The target is a CBS domain-containing protein: MSVKAILNEKGSNVITVTAQVTVQQAASLLHENHIGAVVVVDPEEHIVGIMTERDIVASIARYGAACLDKPVSSVMWQNVYCCREEMSVDSLMEMMSKFRARHLPVEREGRLAGIISIGDVVKYHIRAIENEAEQIKAYIAG

The starting design is a 63-residue minibinder: SSDDEERKMLKKQLKRAKKIEKTLKKLEEILSDEDDEELNRLIRRLMKEIRENIKMLRDLLNN

Here is the predicted structure of the unmutated complex.
């Protein structure tokens, strides 16, 4: 069970922004697209940061509403932990827990290939668990 | 003997069920602050079901 399997089911689309986009513009993109994170890329499409709904809330709490006019580069999380398509879902869950990351960009050969959220991982696991629990229940019943 | 094979299979199913329980506990921890009540409800239901399966498997192994 791998990160690639989740991407194949959810899709590999990810919303990106450049570093000059304002915090308010990033917030609008998050809301309009019903997503929890955008990936910040440079002109060559390298990952340089991530901006989440929680980051925006934290920035408003810390700096006040004036932060909404600032570029995402001034408030974004620059130490971005990425996962790979080949990574097992169990290893992905360990990364999310260890780094307290609710979103991890997926990298393929140094380039952005998608994004995985906690919700994506849970939904995928739940389907597999439902099937396996039913098989065990059927075994017990004979 | 067939009793030995039956007990080996029961132990295999018990190992499967315990692995599922461990995974559900991890998902519960990851979702602790999540507002998705549908997912939280589903995890709790599956946890109850798997714990019932574990109990039944243990009972079968003891008899």
């Amino acid at each position: 069970m791998s990160v690639k399997a989740i991407l194949n089911e959810k899709g590999s689309n990810v919303i990106t922004v450049t570093a000059q986009v304002t915090v308010q513009q990033a917030a609008s993109l998050l809301h309009e697209n019903h997503i929890g994170a955008v990936v910040v890329v440079d002109p060559e499409e390298h990952i340089v940061g991530i901006m989440t709904e929680r980051d925006i809330v934290a920035s408003i709490a810390r700096y006040g509403a004036a932060c909404l006019d600032k570029p995402v580069s001034s408030v974004m999380w620059q130490n971005v932990y990425c996962c790979r398509e080949e990574m097992s879902v169990d290893s992905l869950m360990e990364m999310m827990s260890k780094f307290r990351a609710r979103h991890l960009p997926v990298e393929r050969e140094g380039r952005l290939a998608g994004i995985i959220s906690i919700g994506d991982v849970v939904k995928y696991h739940i389907r597999a668990i439902e099937n396996e629990a039913e098989q065990i229940k059927a075994y017990i019943a004979g | 003997s067939s009793d030995d094979e039956e007990r080996k299979m029961l132990k295999k199913q018990l190992k499967r069920a315990k692995k599922i329980e461990k995974t559900l506990k991890k998902l519960e921890e990851i979702l602790s602050d999540e507002d998705d009540e549908e997912l939280n409800r589903l995890i709790r239901r599956l946890m109850k079901e798997i714990r019932e399966n574990i109990k039944m498997l243990r009972d079968l192994l003891n008899n």

The site is mostly helical. A hydrophobic strip runs along target I118, V122, I126, I129, I136 and I140, with M93 near one end, Y139 near the other, and charged R102, E130 and E132 at its margins. The binder lays two helices along this strip, and the loop joining them sits by target R102.

The structures are computed, and every verdict on binding is a prediction drawn from the modeled interface, not a measurement. Each mutant is made from the best design so far, and its substitutions carry forward only if it beats that design.

## Positions 6 and 20

Changing E to L at position 6 and I to A at position 20 is predicted to impair binding. In the binder's first helix, E6 only grazes target Y139, while I20 rests against target E132. Alanine would give up most of that surface, a plausible cost, but the mutant has no reliable pose in which to check it.

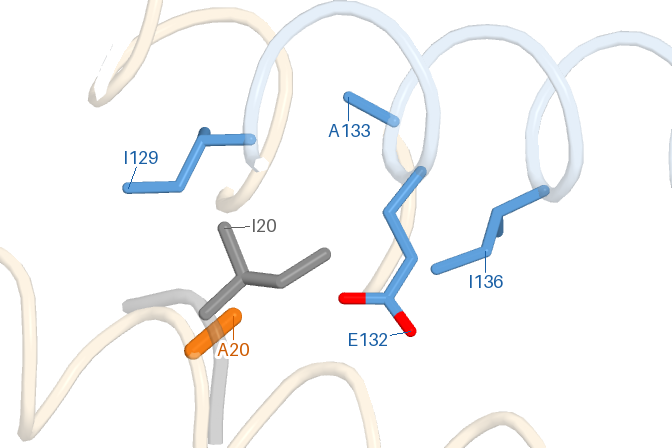
I to A at position 20, overlaid on the earlier pose, with the old side chain gray, the new one orange and target I129, E132, A133 and I136 blue. In every panel, a dashed line is a polar contact in that particular model; the text follows the consensus of the predictions, so the two can differ.

## Positions 19, 43 and 53

Due to K to R at position 19, I to V at position 43 and N to F at position 53, the predicted interaction is badly undermined. Binder K19 has no lasting target contact. In the second helix, I43 meets target I126, and N53 meets target I136 and I140. Valine could loosen the fit and phenylalanine could crowd it, though their placement is uncertain.

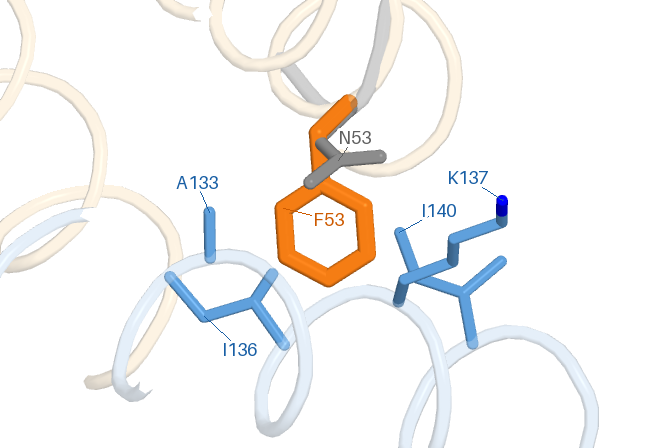
N to F at position 53, overlaid on the earlier pose beside target A133, I136, K137 and I140.

## Positions 13 and 34

By the model's reckoning, Q to E at position 13 with E to Y at position 34 makes a weaker binder than the best design so far. Binder Q13 lies against target Y139, and loop residue E34 forms a salt bridge with target R102. No dependable pose emerges, but tyrosine cannot supply that charge, and glutamate would put a new one beside an aromatic ring.

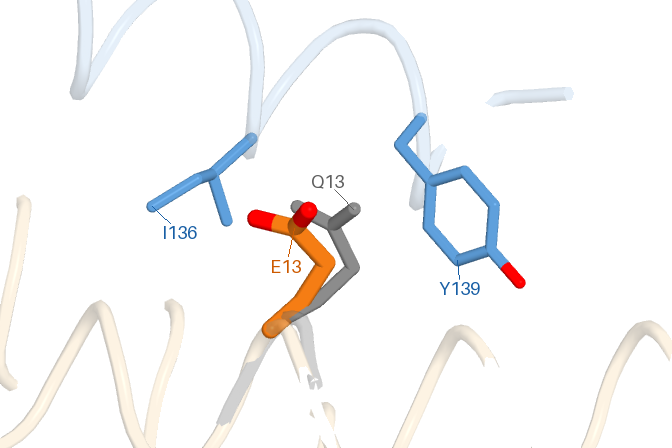
Q to E at position 13, overlaid on the earlier pose near target I136 and Y139.

## Positions 17 and 60

The mutant with A to E at position 17 and L to F at position 60 performs far worse in the prediction than the best design so far. Binder A17 just brushes target I136, and L60 makes no consistent contact, so the old contacts explain little. The model cannot place the mutant reliably. Larger side chains may disturb the binder's own helix packing.

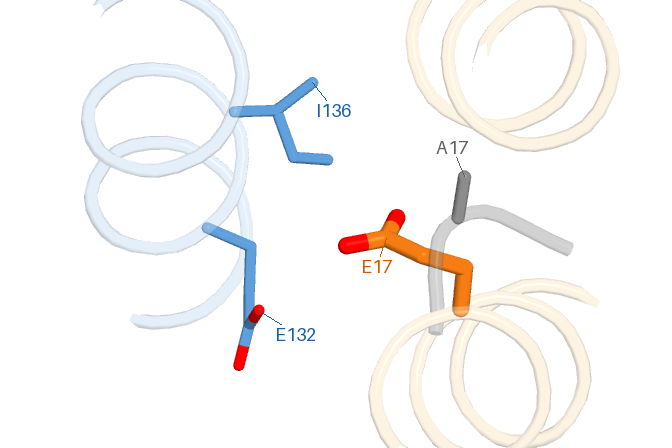
A to E at position 17, with target E132 and I136.

## Positions 17, 27 and 56

Combining A to N at position 17, L to P at position 27 and M to L at position 56 is predicted to impair binding severely. Binder L27 nestles among target M93, V122 and H125, while M56 touches target I140. Proline lacks the backbone NH that a helix needs, making it the natural suspect, although it is not tested alone and the pose is unresolved.

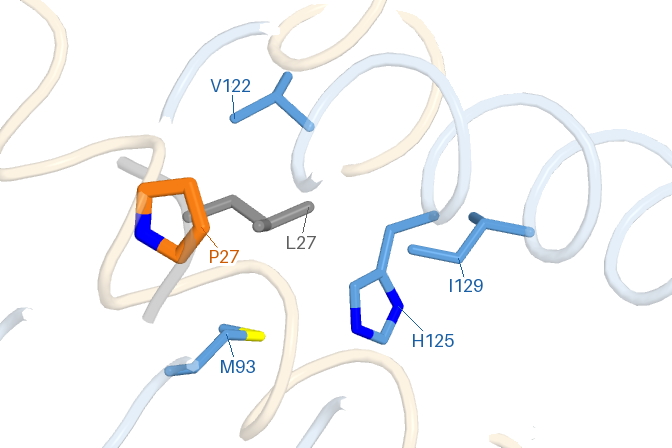
L to P at position 27, overlaid on the earlier pose among target M93, V122, H125 and I129.

## Positions 24, 31 and 42

With L to M at position 24, L to I at position 31 and L to A at position 42, the modeled interaction is greatly weakened. These binder leucines meet target I129, V122 and I126, respectively. All the replacements are nonpolar, which suggests that shape matters as well as hydrophobicity. Without a trustworthy pose, the loss cannot be assigned to any one of them.

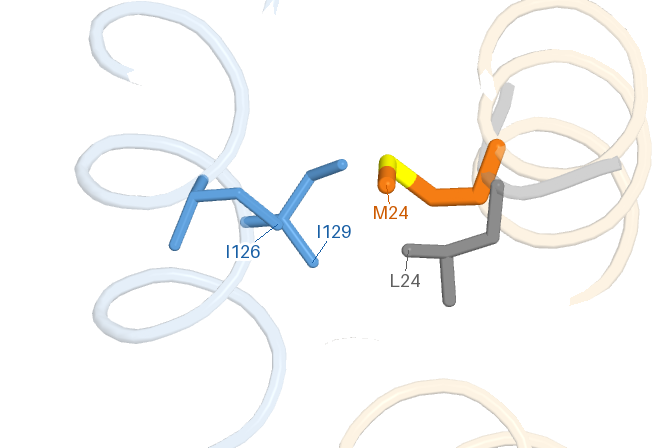
L to M at position 24, overlaid on the earlier pose beside target I126 and I129.

## Position 53

By the model's reckoning, N to F at position 53 alone gives a far weaker binder than the best design so far. This substitution is therefore enough to account for the earlier loss in which it took part. Target I136 and I140 might seem to invite an aromatic ring, but the mutant finds no convincing pose. The space that holds asparagine is probably too tight.

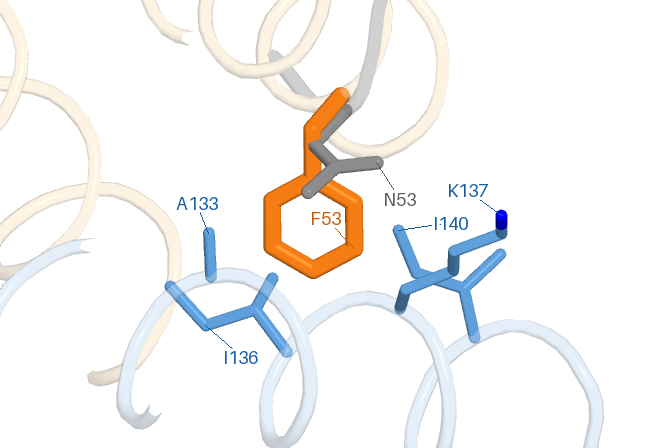
N to F at position 53, overlaid on the earlier pose with target A133, I136, K137 and I140.

## Positions 16 and 34

Against the target, R to M at position 16 with E to Y at position 34 is predicted to perform far worse than the best design so far. Binder R16 lies along target E132 and I136, forms a salt bridge with E132 and hydrogen-bonds to target Q135. Methionine keeps only the nonpolar reach. With E34's charge also gone, lost polar anchoring may explain why the pose is undetermined.

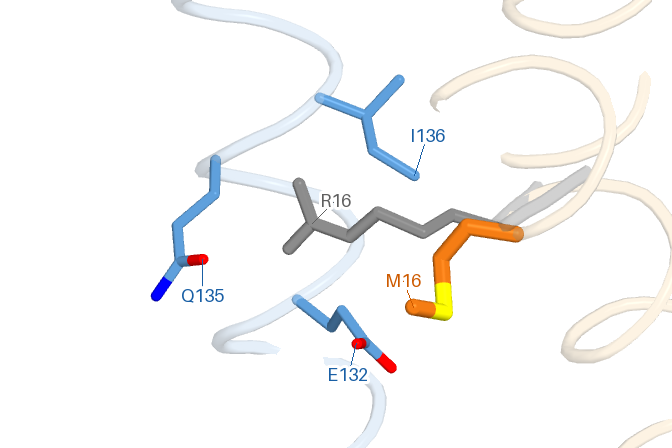
R to M at position 16, overlaid on the earlier pose near target E132, Q135 and I136.

## Positions 34 and 39

Substituting E to M at position 34 and L to V at position 39 is expected to impair binding sharply. Methionine, like tyrosine, cannot form the salt bridge to target R102. Binder L39, early in the second helix, reaches target V122 and K123, where shorter valine may fall short. Either could contribute, and the model offers no firm pose to separate them.

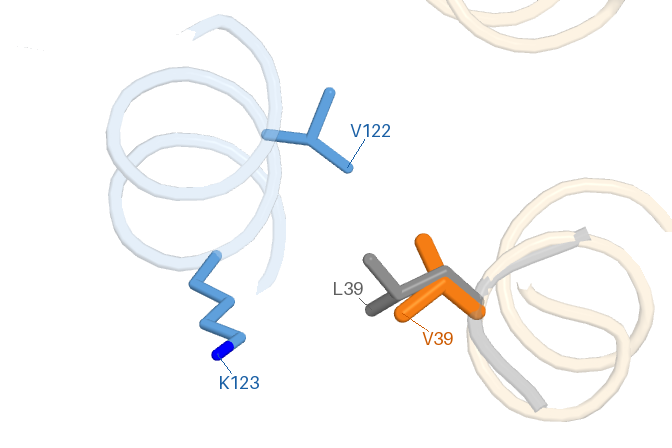
L to V at position 39, overlaid on the earlier pose beside target V122 and K123.

## Positions 20 and 24

Due to I to F at position 20 and L to H at position 24, the computed interaction is heavily undermined. These binder positions, a helical turn apart, face target E132 and I129. Rigid rings, one of them polar, may fit poorly where aliphatic side chains sit, though their arrangement remains uncertain.

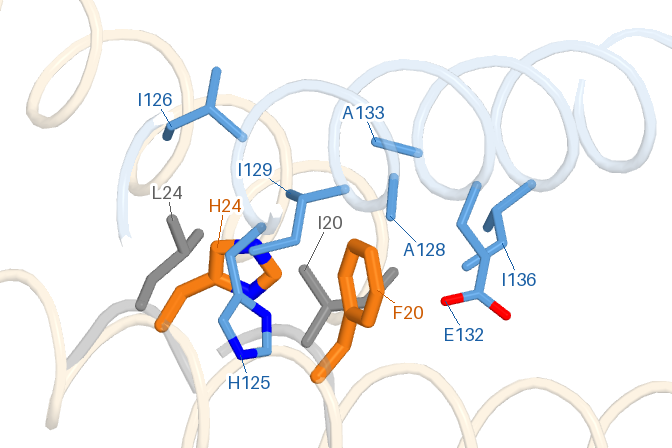
I to F at position 20 and L to H at position 24, overlaid on the earlier pose near target H125, I129, E132 and I136.

## Positions 9, 10 and 24

The model rates M to Q at position 9, L to M at position 10 and L to V at position 24 together as weaker than the best design so far. Binder M9 rests on target Y139, which L10 only skims. Valine might lose L24's contact with target I129, and it favors helices less, but no credible pose is available to confirm a cause.

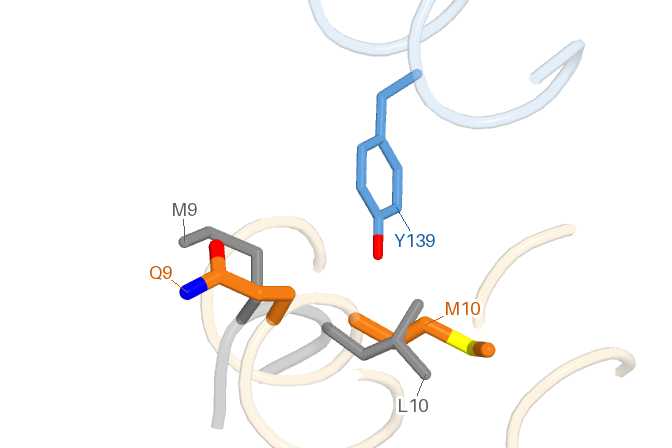
L to M at position 10 and M to Q at position 9, with target Y139.

## Positions 16 and 20

The mutant carrying R to E at position 16 and I to A at position 20 is predicted to perform far worse than the best design so far. Both original side chains contact target E132. Glutamate would turn attraction into repulsion, while alanine would remove neighboring nonpolar surface. The pose is unsettled, but both replacements of R16 fit a preference for positive charge here.

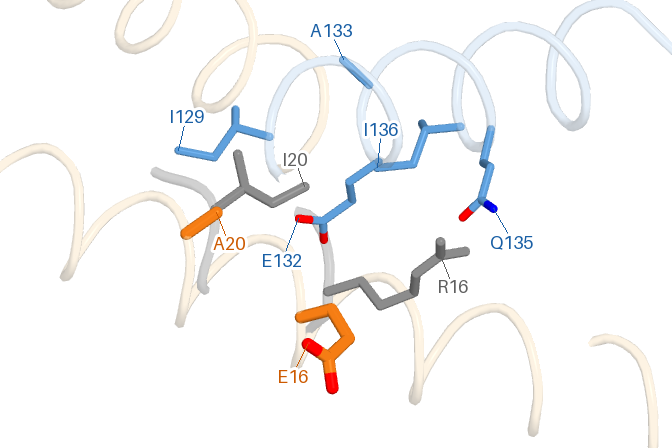
R to E at position 16 and I to A at position 20, with target I129, E132, Q135 and I136.

## Positions 13, 42 and 45

Together, Q to R at position 13, L to F at position 42 and R to E at position 45 impair predicted binding. Binder R45 forms a salt bridge with target E130, which glutamate would repel. The mutant also puts a charge by target Y139 and a bulky ring by target I126. It has no secure pose, and the starting design remains the best so far.

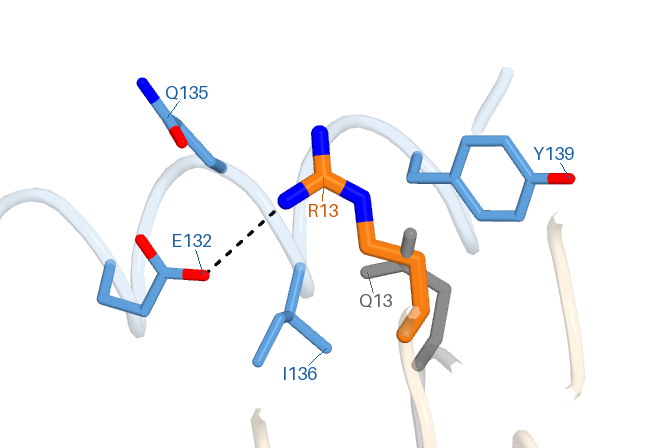
Q to R at position 13, with target E132, Q135, I136 and Y139.

## Positions 9 and 30

Due to M to Q at position 9 and I to M at position 30, the predicted interaction is reinforced. Binder Q9 keeps the contact with target Y139. Late in the first helix, M30 retains target M93 and I118 and also reaches M96. Methionine's longer, flexible chain may suit this nonpolar patch, though neither substitution is isolated. Both carry forward.

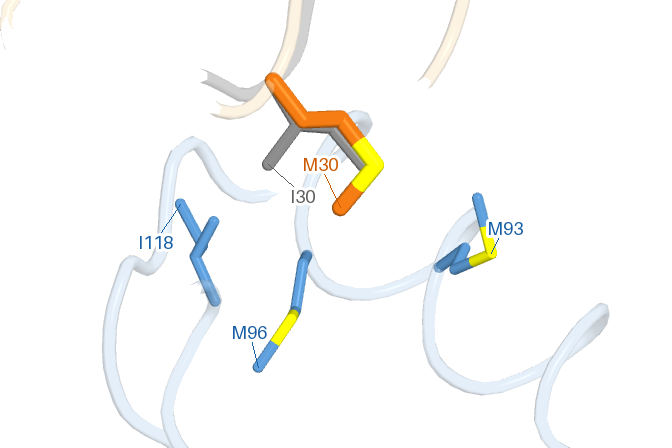
I to M at position 30, with target M93, M96 and I118.

## Position 42

By the model's reckoning, L to A at position 42 makes a stronger binder than the best design so far, and it is kept. Alanine still touches target I126, while binder I43 regains contact with I126 and L46 reaches target I129. Less bulk probably lets the second helix settle closer. The earlier loss involving this alanine may thus reflect its companion substitutions or the different background.

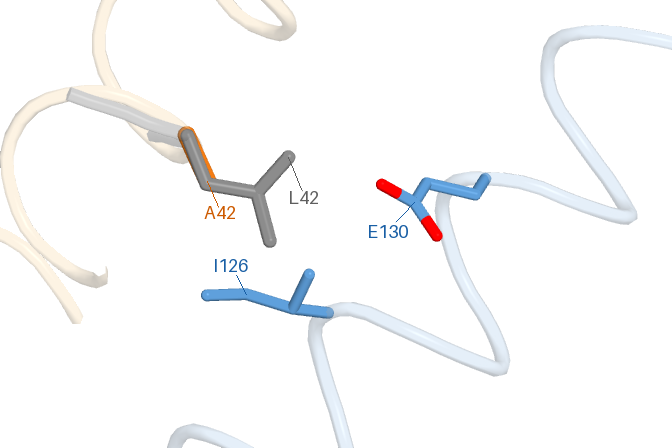
L to A at position 42, with target I126 and E130.

## Positions 24 and 57

Against the target, L to Y at position 24 with L to A at position 57 is predicted to perform worse than the best design so far. The binder shifts. Y24 leaves target I129 for M93, V122 and H125, hydrogen-bonding to H125, while A57 loses target I140 and only grazes I136.

Binder Q13 trades target Y139 for E132 and Q135, I20 gains target H125, and R16 loses target Q135 and I136. The new contacts apparently fail to repay those given up.

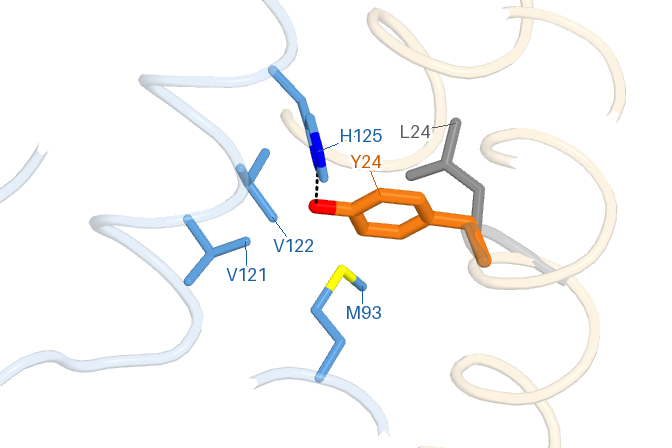
L to Y at position 24, with the old binder overlaid on the new pose beside target M93, V121, V122 and H125.

## Position 39

On its own, L to V at position 39 impairs predicted binding. In the best design so far, binder L39 spans target G119, V122, K123 and I126, whereas valine keeps only V122. Leucine's extra reach appears to be what this shallow stretch needs, so L39 stays.

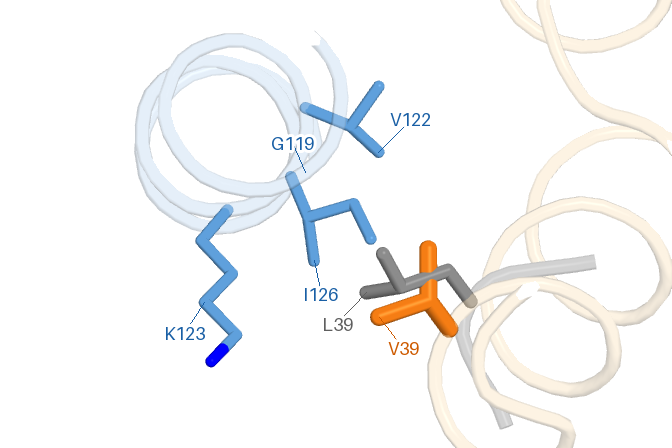
L to V at position 39, with target G119, V122, K123 and I126.

## Positions 26, 32 and 56

With K to R at position 26, S to E at position 32 and M to Q at position 56, the modeled interaction is strengthened. Binder R26 and Q56 keep their predecessors' contacts with target M93 and I140, and position 32 still has no stable partner.

Nearby, binder E34 regains its salt bridge to target R102 and meets target I118, which binder L31 loses. A better seated loop may be responsible, but the substituted positions' own contacts do not explain the gain. All three substitutions are kept.

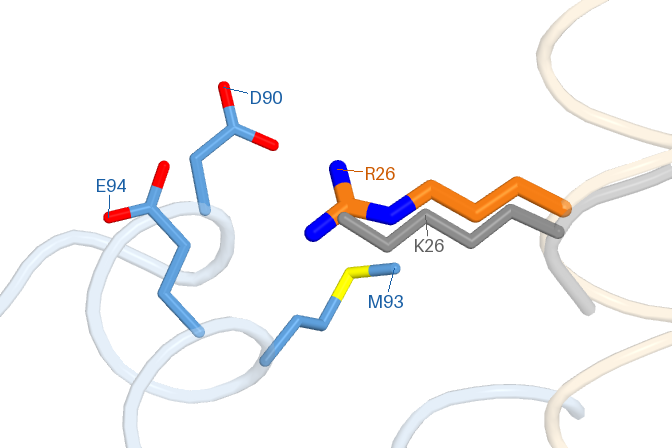
K to R at position 26, with target D90, M93 and E94.

## The resulting design

The best design overall carries Q9, R26, M30, E32, A42 and Q56: SSDDEERKQLKKQLKRAKKIEKTLKRLEEMLEDEDDEELNRAIRRLMKEIRENIKQLRDLLNN

It is predicted to bind far better than the starting design, and its interface is modeled with confidence.

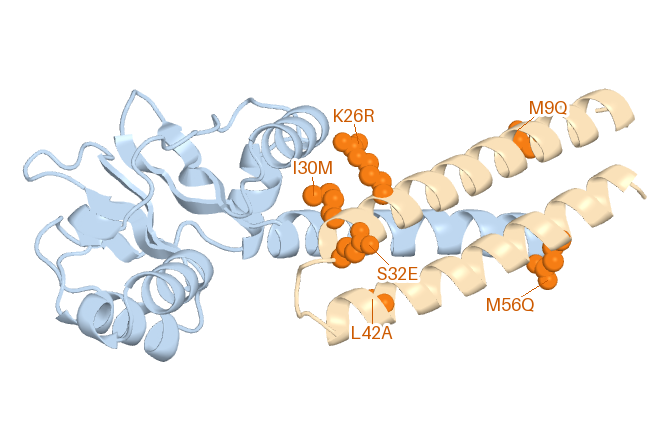
The whole final complex, with the target pale blue, the binder pale orange and side chains that differ from the start as orange spheres.

## What the target wants

The predictions favor aliphatic side chains fitted to the hydrophobic strip. Binder I20 and L24 cover target I129, L27 and L31 meet V122, M30 reaches M93 and I118, I43 and L46 meet I126, and L57 meets Y139 and I140. Single substitutions give the clearest guidance on size: leucine over valine at position 39, alanine over leucine at 42, and asparagine over phenylalanine at 53. Glutamine is tolerated at binder positions 9 and 56.

At the margins, the models favor complementary charge: binder R16 for target E132, R45 for E130, and D33 and E34 for R102. Binder E49 lies near the like-charged target E134, a possible weakness that remains untested.

The predictions argue against removing or reversing those paired charges, putting proline in the first helix, or introducing rings at binder positions 20 and 24. These cautions come from combined substitutions, so they are less certain than the preferences at positions 39, 42 and 53.